The starting design was an 89-residue helical minibinder directed at a bacterial 3'-phosphoadenosine 5'-phosphosulfate sulfotransferase (PAPS reductase)/FAD synthetase.

Target sequence: MPIMVSYGAGTNSTSMLVEMVRRGEHVDVITFADTGGEGDWTYRYLTMFSEWLVAHGMPAITIVRKGGIPETLEQNCLRMKMLPSVAYGWKSCSLKFKVEPQEKFANNWQPAKDAWAAGEKVIKCIGYDAGEPQRAKFDEDKKYKWRYPLIEWDMGRDECIESIRAAGLPLPGKSSCFFCPNSKIPEILALPPELKLRAIEMEANADLTSIAGLGRRWKWADLLRSHEQQMDMFDQPADMPCGCYDGE

Starting binder sequence: NLFEEFRKKFEELYKEAEENEDMIIEEFSDRQEKIMEELHKKFVEKKKSGEVSEEDIEEYFDLVDEAHDKFEEVVEKRYPGLLLFLSSN

Modelled complex:
């Protein structure tokens, strides 16, 4: 049975692959779904980690992208004059930009096709950690045998961090799109200026919205403007304003 | 009217996806996307012409919300396990 790994460029999926290397486990393909909205740090991490994987006997990371209309998630939002679907409580952007490209890849990947034609399944590894075992809802379906290696090895987030560091690797950064409505305030404030500008352009461009902005009931533009004004008023750059946006 | 027309289009697609074991996820997803984009295009055209009330905007988002919820429900029934990818890191 071919073995596929879903790589998300976060701590969990990074440690899962690091541990698979350490434990001598076989992997046939590693997929990463590129929405086009990752921060520069994620793309740099992908390049570095893909080289590390090859150096340790693993396949390089295979990048997959949304089919149909050839566009990034940012381009789709700008064209449709809407915010990303999770801002409205919908999962459709993730389904179309992350899930569908990986499934389309599997459906057109010859080892998977050969396995299914022979009445076999494909093993699919998902990086859920031992701290959230309830997320591992399925063991098997018509096409896949689902595996959760971090849960099998009883590895929570702290063990994942230790595993990455023990391999001599830096921790991956934030693995969500730079404009993600689920971002915490400190993550938004820490964005590079050019990504901040692209995010508020998406927000200002949205014409048909039932919500105020990327923060759902508030605009990232207002947060970023307010923070810039506060930073201009202080002589001590290490001080953070107290209060309602401490990222809690 | 526009909203009833598109509710029927979504209902027909979702019924087909539930009943047709041979429909793969990329076909289902692509067809749902096309219906959603057609709806969006027609609604934006009506909004530009000034023919859209605040009640029409509310009904548009109710329809879109229903269409997304049903899409996710069908994905869960027909493509078990694929929703696991939504939150993988």
């Amino acid at each position: 049975m071919p073995i596929m790994v879903s790589y998300g460029a976060g701590t969990n999926s990074t440690s899962m692959l690091v541990e698979m290397v350490r434990r001598g486990e076989h992997v046939d393909v590693i997929t990463f779904a590129d929405t086009g909205g990752e921060g520069d740090w994620t793309y740099r991490y992908l390049t570095m980690f893909s080289e590390w994987l090859v150096a340790h006997g693993m396949p390089a990371i295979t990048i997959v992208r949304k089919g149909g209309i050839p566009e990034t998630l940012e381009q789709n939002c700008l064209r449709m004059k809407m915010l990303p679907s999770v801002a409205y409580g919908w999962k459709s952007c993730s389904l179309k930009f992350k899930v569908e490209p990986q499934e389309k890849f599997a459906n057109n990947w010859q080892p998977a096709k050969d396995a299914w034609a022979a009445g076999e399944k494909v093993i699919k590894c998902i990086g859920y950690d031992a701290g959230e075992p309830q997320r591992a809802k399925f063991d098997e379906d018509k096409k896949y045998k689902w595996r959760y290696p971090l849960i099998e090895w009883d590895m929570g987030r702290d063990e994942c961090i230790e595993s990455i560091r023990a391999a001599g690797l830096p921790l991956p950064g934030k693995s969500s799109c730079f404009f993600c409505p689920n971002s915490k305030i400190p993550e938004i404030l820490a964005l590079p200026p050019e990504l901040k500008l692209r995010a508020i352009e998406m927000e200002a461009n949205a014409d048909l919205t039932s919500i105020a902005g990327l923060g759902r009931r508030w605009k990232w533009a207002d947060l970023l403007r307010s923070h810039e004004q506060q930073m201009d008023m202080f002589d001590q750059p290490a001080d953070m304003p107290c209060g309602c946006y401490d990222g809690e | 009217n526009l909203f009833e027309e598109f509710r029927k289009k979504f209902e027909e697609l979702y019924k087909e996806a539930e009943e047709n074991e041979d429909m793969i996820i990329e076909e289902f997803s692509d067809r749902q996307e096309k219906i959603m984009e057609e709806l969006h295009k027609k609604f934006v055209e009506k909004k530009k012409s000034g023919e859209v009330s605040e009640e029409d905007i509310e009904e548009y988002f109710d329809l879109v919300d229903e269409a997304h919820d049903k899409f996710e429900e069908v994905v869960e029934k027909r493509y078990p396990g694929l929703l696991l990818f939504l939150s993988s890191n």

The binder met the target with three helices and a short tail. Its second helix formed a largely polar face, with S29 and Q32 hydrogen bonding to target K96, and E33 and E37 forming salt bridges with target K66 and R79. Its third helix lay against target W90 and L95. On its fourth helix, L82, L84, F85 and L86 covered a mostly hydrophobic target surface that included V99, I126, Y128 and W146, while the tail reached target G10, S13 and R135.

All structures and binding effects described here were predicted from computer models of the interface, and none was measured. Each variant was built on and compared with the template, meaning the best design up to that point.

## Variant 1: position 89

Changing N to Q at position 89, the binder's last residue, was predicted to be harmless. N89 had used its backbone to hydrogen bond with target G10 and S13, whereas Q89 only grazed them and target G8. Those bonds apparently contributed little at this chain end. The starting design remained the template.

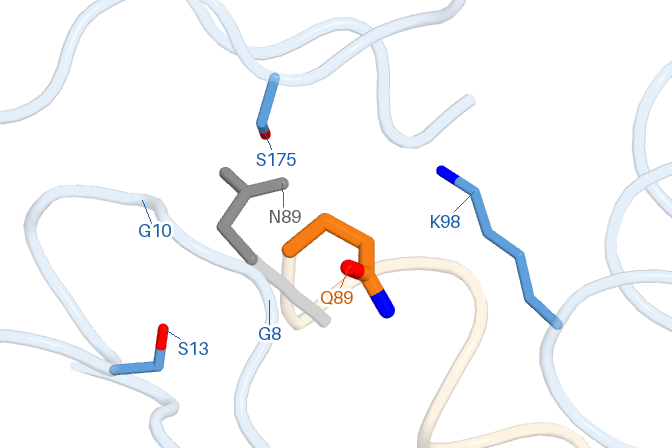
N to Q at position 89 near target G8, G10 and S13, with the old side chain in gray, the new one in orange and target residues in blue. Only one of the repeated predictions is pictured each time, with dashes for its possible hydrogen bonds; the description keeps to bonds found in a majority of the models.

## Variant 2: position 80

With P to F at position 80, in the fourth helix, predicted affinity was about the same. Both residues rested against target F138, so the aromatic ring found no additional partner. Nearby, binder L84 gained contact with target I126 but lost its backbone hydrogen bond to target Y128. The change was not kept.

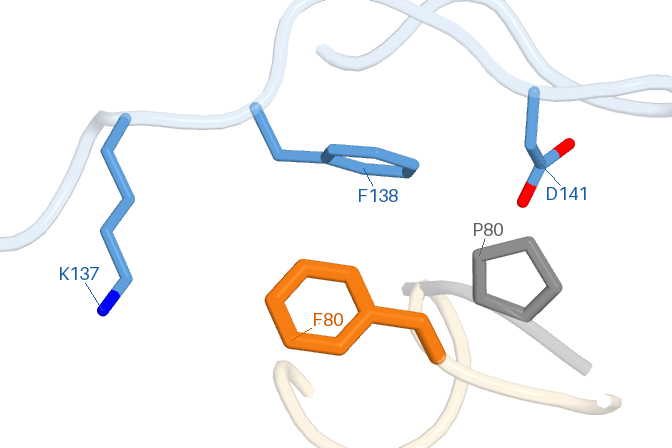
P to F at position 80, beside target K137, F138 and D141.

## Variant 3: position 40

The change of H to N at position 40, in the second helix, was predicted to stabilize the complex. H40 had hydrogen bonded to the backbone of target M80 and touched both M80 and target L208. N40 preserved the interactions with M80 but no longer reached L208. A compact amide may fit here more easily than an imidazole ring, although no new contact accounted for the gain. This variant became the template.

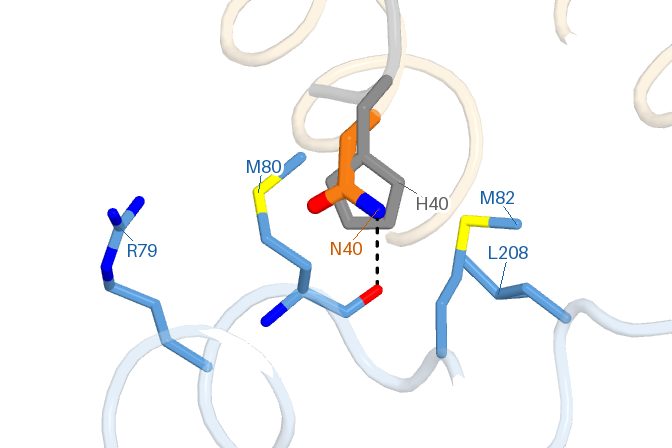
H to N at position 40, with target R79, M80, M82 and L208.

## Variant 4: positions 26, 36, 37 and 86

Four changes were made together: E to R at position 26, M to S at position 36, E to D at position 37 and L to F at position 86. Computed binding went down sharply, and the binder could not be placed reliably on the target.

In the template, binder E26 lay against target K104, M36 brushed target M80, E37 formed a salt bridge with target R79, and L86 sat among target K91, S94, L95 and V99. Arginine beside a lysine could be repelled, a shorter acid could weaken the salt bridge, and phenylalanine could crowd the leucine's site. No single change could be blamed, and all were discarded.

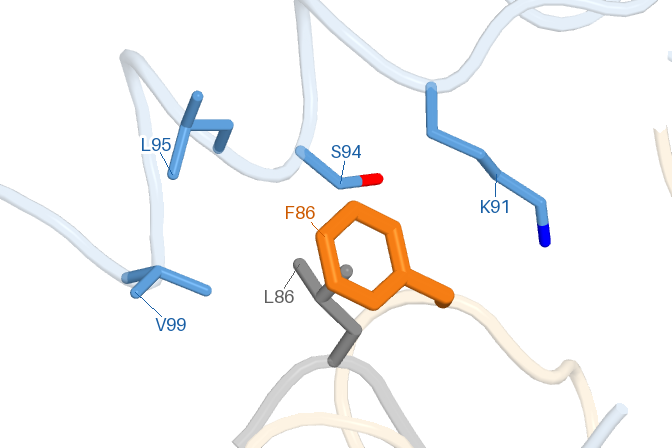
L to F at position 86, with target K91, S94, L95 and V99.

## Variant 5: position 86

On its own, L to S at position 86 was predicted to be very harmful. Leucine had filled the space between target K91, S94, L95 and V99, while serine offered only a backbone hydrogen bond to S94. The likely cost was the removal of hydrophobic packing with nothing to make up for it. The template was unchanged.

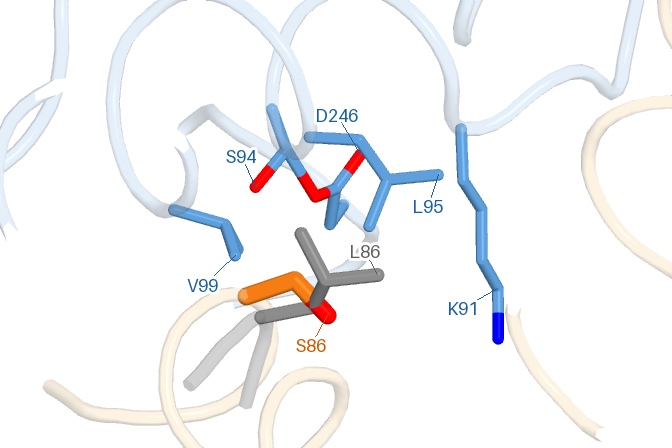
L to S at position 86, shown with target K91, S94, L95 and V99.

## Variant 6: position 87

Computed binding held steady after S to L at position 87, in the tail. In the template, S87 made only glancing contact with target Y128 and R135. L87 hydrogen bonded to R135 through its backbone, which requires no particular side chain, and the added hydrophobic bulk found no steady partner. Serine was retained.

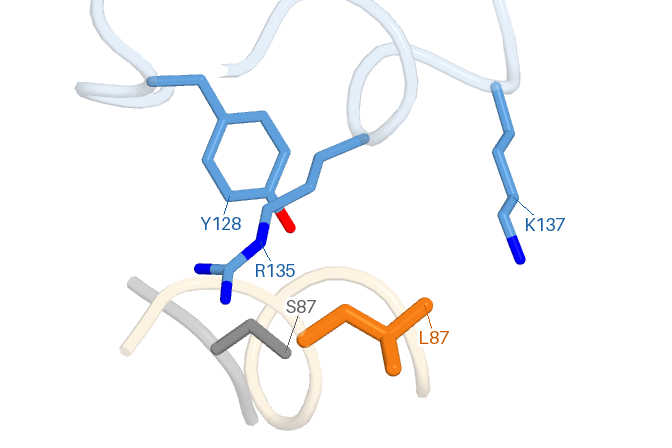
S to L at position 87, near target Y128, R135 and K137.

## Variant 7: position 40

N to L at position 40 left predicted affinity essentially level. Leucine stayed against target M80 but could not hydrogen bond to its backbone as asparagine had. Binder E33 meanwhile gained polar interactions with target N76 and R79. The bond to M80 therefore appeared replaceable, and the position seemed to accept a medium-sized side chain of either polarity. N40 stayed in the template.

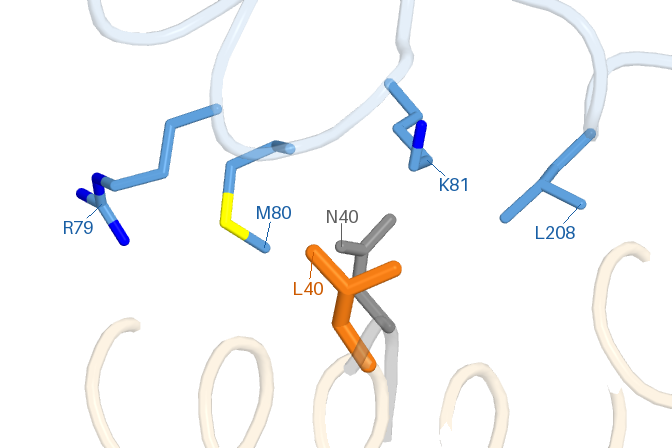
N to L at position 40, alongside target R79, M80, K81 and L208.

## Variant 8: position 24

Predicted affinity was higher with I to L at position 24, in the loop before the second helix. I24 had made no consistent contact with the target, whereas L24 leaned against target N107. Leucine branches farther from the backbone than isoleucine, which may have let it reach that residue. Binder E21 also regained a salt bridge with target K142, and binder S29 a backbone hydrogen bond to target K96. The change was carried forward.

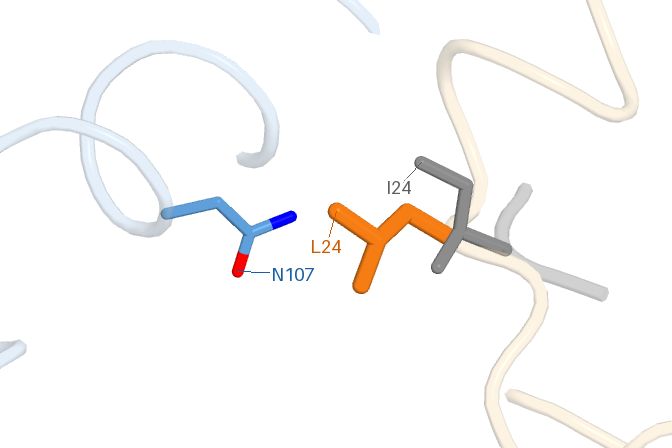
I to L at position 24, next to target N107.

## Variant 9: position 86

L to S at position 86, now made in the template containing L24, was predicted to destabilize the complex severely. The leucine's contacts with target K91, S94, L95 and V99 dwindled to a faint touch on S94 and V99. Binder F71 and V75 gained contacts along the same target helix, but these evidently did not compensate. As in variant 5, the change was rejected.

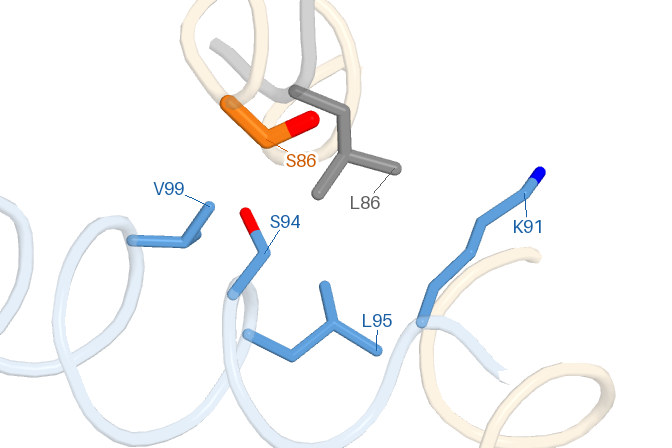
L to S at position 86, among target K91, S94, L95 and V99.

## Variant 10: position 82

After L to N at position 82, in the fourth helix, computed binding fell steeply. L82 had spanned target V99 and E103, and N82 touched only V99. A polar amide is probably a poor substitute for leucine against valine, since it gives up water without receiving a hydrogen bond in return. Binder F43 and V44 also lost their contacts with target L208 and K81, respectively. Leucine was retained.

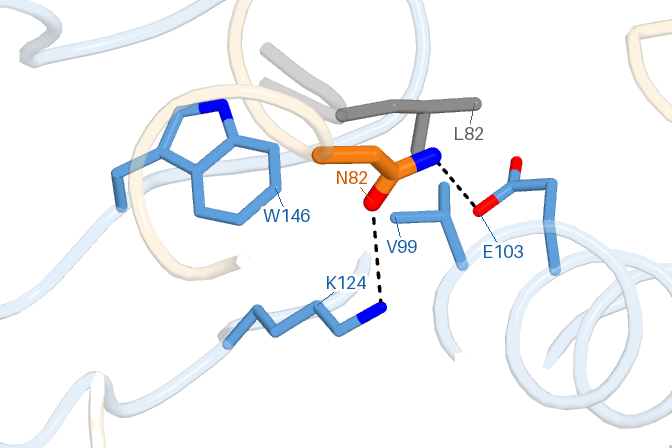
L to N at position 82, with target V99, E103, K124 and W146.

## Variant 11: position 81

Introducing G to Y at position 81 was predicted to be harmless. Glycine had scarcely reached the target, while tyrosine lay against target D141, Y144 and W146. The salt bridge between binder E21 and target K142 was lost, which may have offset the added packing. There was room for a large ring but no predicted benefit, so the template stood.

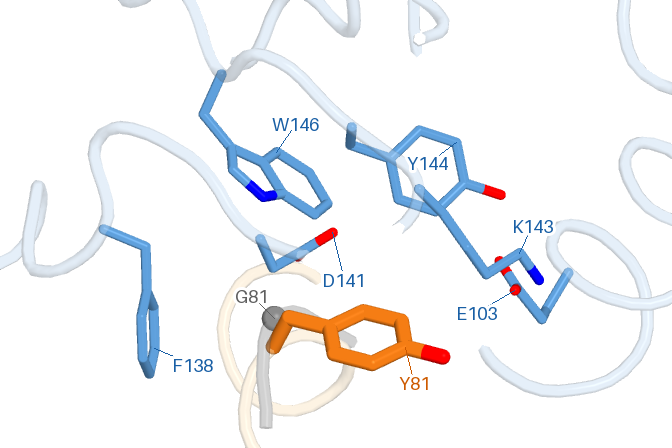
G to Y at position 81, near target F138, D141, Y144 and W146.

## Variant 12: position 26

Predicted affinity hardly moved with E to L at position 26, in the second helix. Leucine maintained the glutamate's contacts with target E100 and K104 but lacked its hydrogen bond to target N107. Binder L24 and I25 also lost contacts. Removing an acid from beside target E100 may have balanced these losses. The change was not adopted.

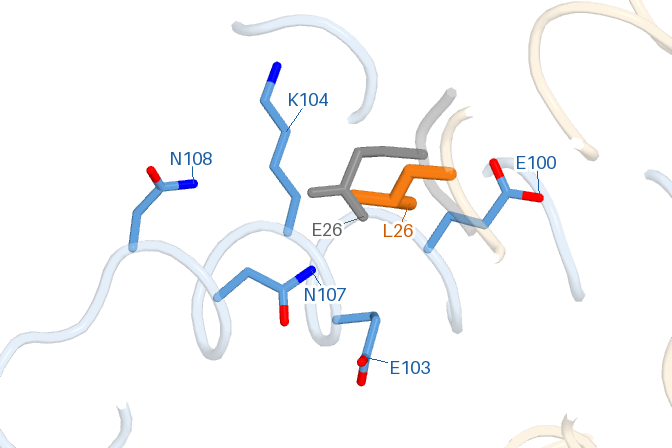
E to L at position 26, facing target E100, K104 and N107.

## Variant 13: position 80

P to I at position 80 was predicted to be harmful. Isoleucine touched target F138 just as proline had, but binder L84 lost its own contact with F138, and binder F61 parted from target Y88 and W90. Because phenylalanine had been tolerated here, neither greater size nor loss of proline seemed a sufficient explanation. Branching close to the backbone may have disturbed the seating of the helix. P80 was retained.

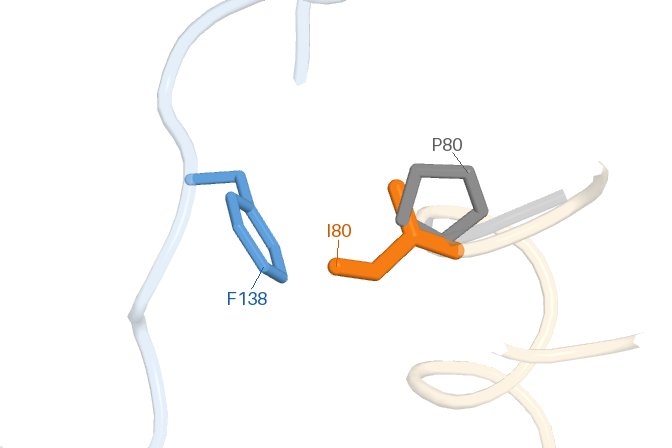
P to I at position 80, against target F138.

## Variant 14: positions 40, 85, 86 and 88

This variant combined N to Q at position 40, F to L at position 85, L to S at position 86 and S to N at position 88. Together they were predicted to be helpful.

Binder Q40 stayed against target M80 without the backbone hydrogen bond. L85 kept the phenylalanine's contacts with target V99 and Q102 but withdrew from target S6, K124, I126 and W146. S86 exchanged the leucine's packing for a backbone hydrogen bond to target S94. Binder S88 had only skimmed target R135, whereas N88 lay against target S6 and I126 and hydrogen bonded to the S6 side chain and the backbones of S6 and G127. Binder L82 also gained contact with target W146.

The smaller residue at position 85 may have opened space for N88, creating a polar anchor that made L86 dispensable. That would explain why serine, twice predicted to be very harmful alone, was accommodated here, but no variant isolated the source of the gain. All four changes entered the template.

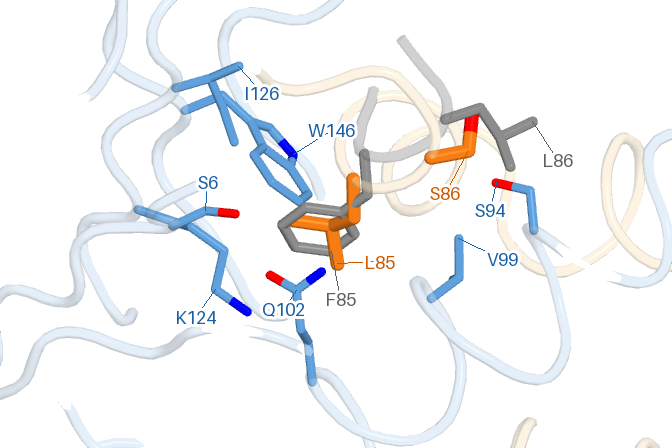
F to L at position 85 and L to S at position 86, with target S6, S94, V99, Q102, I126 and W146.

## Variant 15: position 47

Computed binding went down with K to E at position 47, in the second helix. K47 had been in marginal contact with target D207, while E47 touched target L208 and hydrogen bonded to target S210. However, binder E37 lost its salt bridge with target R79, and binder Q40 left target M80. Those losses, perhaps with the reversal of charge near D207, probably outweighed the new contacts. Lysine was kept.

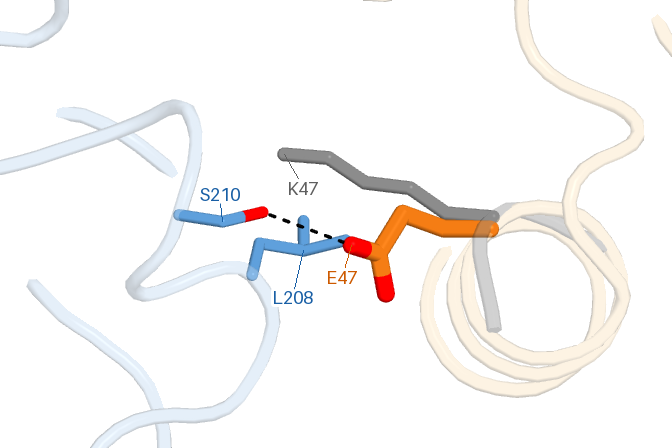
K to E at position 47 near target L208 and S210, with the old binder overlaid on the new pose.

## Variant 16: position 75

Predicted affinity was much lower with V to Y at position 75, in the third helix. Both side chains met target L95, but the variant lost hydrogen bonds from binder E26 to target N107 and from the binder S29 backbone to target K96, along with the contact between binder Q40 and target M80. The large ring may have acted as a wedge that loosened the second helix's grip. The change was discarded.

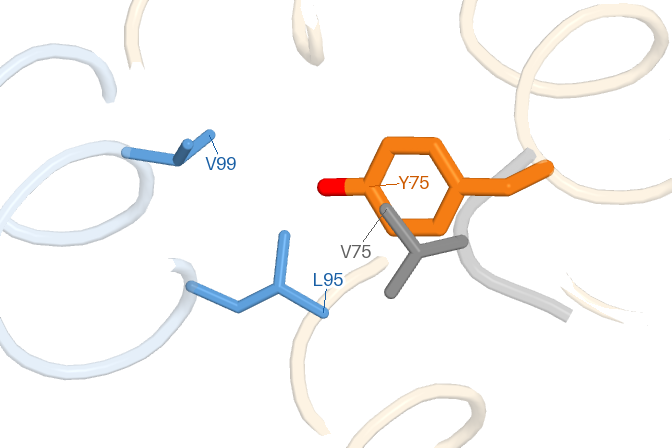
V to Y at position 75, beside target L95 and V99.

## Variant 17: position 36

M to I at position 36, in the second helix, was predicted to destabilize the complex greatly. Methionine had only brushed target M80, and isoleucine had no stable target partner. The binder shifted, and its E26 lost contact with target K104 and N107. So slight a direct contact could hardly explain the effect, suggesting that the flexible methionine supported the binder's shape in a way that a branched residue could not. The template was retained.

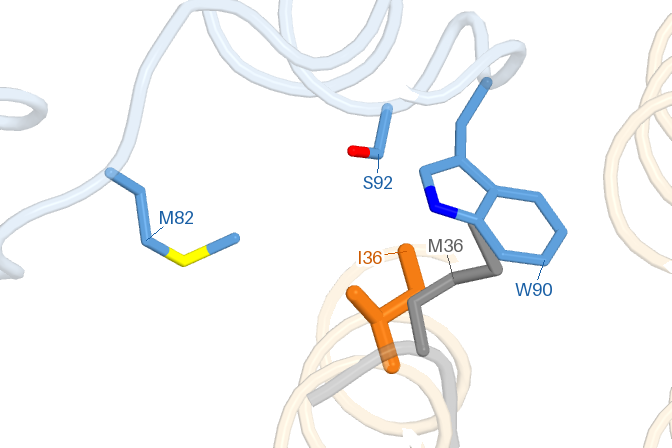
M to I at position 36 near target M82, W90 and S92, with the old binder overlaid on the new pose.

## The final design

The best design was variant 14, with a confidently modelled interface and a predicted affinity far higher than that of the start. It differed from the start by I to L at position 24, H to Q at position 40, F to L at position 85, L to S at position 86 and S to N at position 88.

Final binder sequence: NLFEEFRKKFEELYKEAEENEDMLIEEFSDRQEKIMEELQKKFVEKKKSGEVSEEDIEEYFDLVDEAHDKFEEVVEKRYPGLLLLSSNN

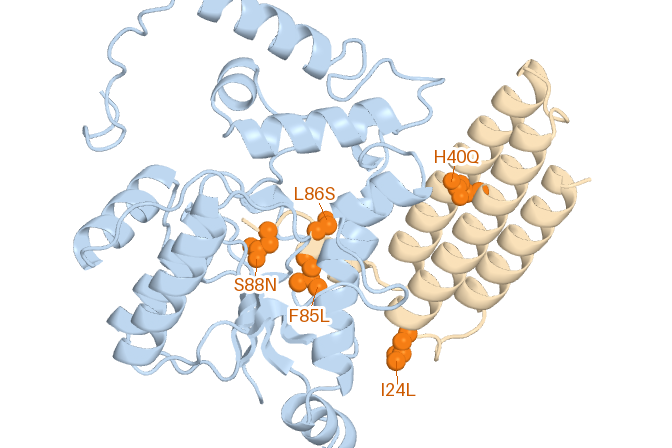
The whole final complex, with the target in pale blue, the binder in pale orange and side chains that differ from the start as orange spheres.

## What the predictions favor

The predictions favored a hydrophobic fourth helix, with leucine at binder position 82 against target E103 and W146, and the unvaried L84 against target I126, Y128 and F138. Position 86 needed its leucine unless the surroundings changed too. The best arrangement combined L85, S86 and N88, with the asparagine hydrogen bonding to target S6 and G127.

Elsewhere, the models favored leucine at binder position 24 beside target N107, a medium-sized residue at 40 against target M80, and a small hydrophobic residue at 75 against target L95. Binder S29, Q32, E33 and E37 supplied polar partners for target K96, K66 and R79, while binder V64, D65 and H68 covered target W90, although none of these was tested alone.

Changes to avoid, according to the predictions, were asparagine at binder position 82, serine alone at 86, tyrosine at 75, glutamate at 47, and isoleucine at 36 or 80. Larger side chains at 81, 87 and 89 brought no computed gain, so added bulk alone was not enough to improve the interface.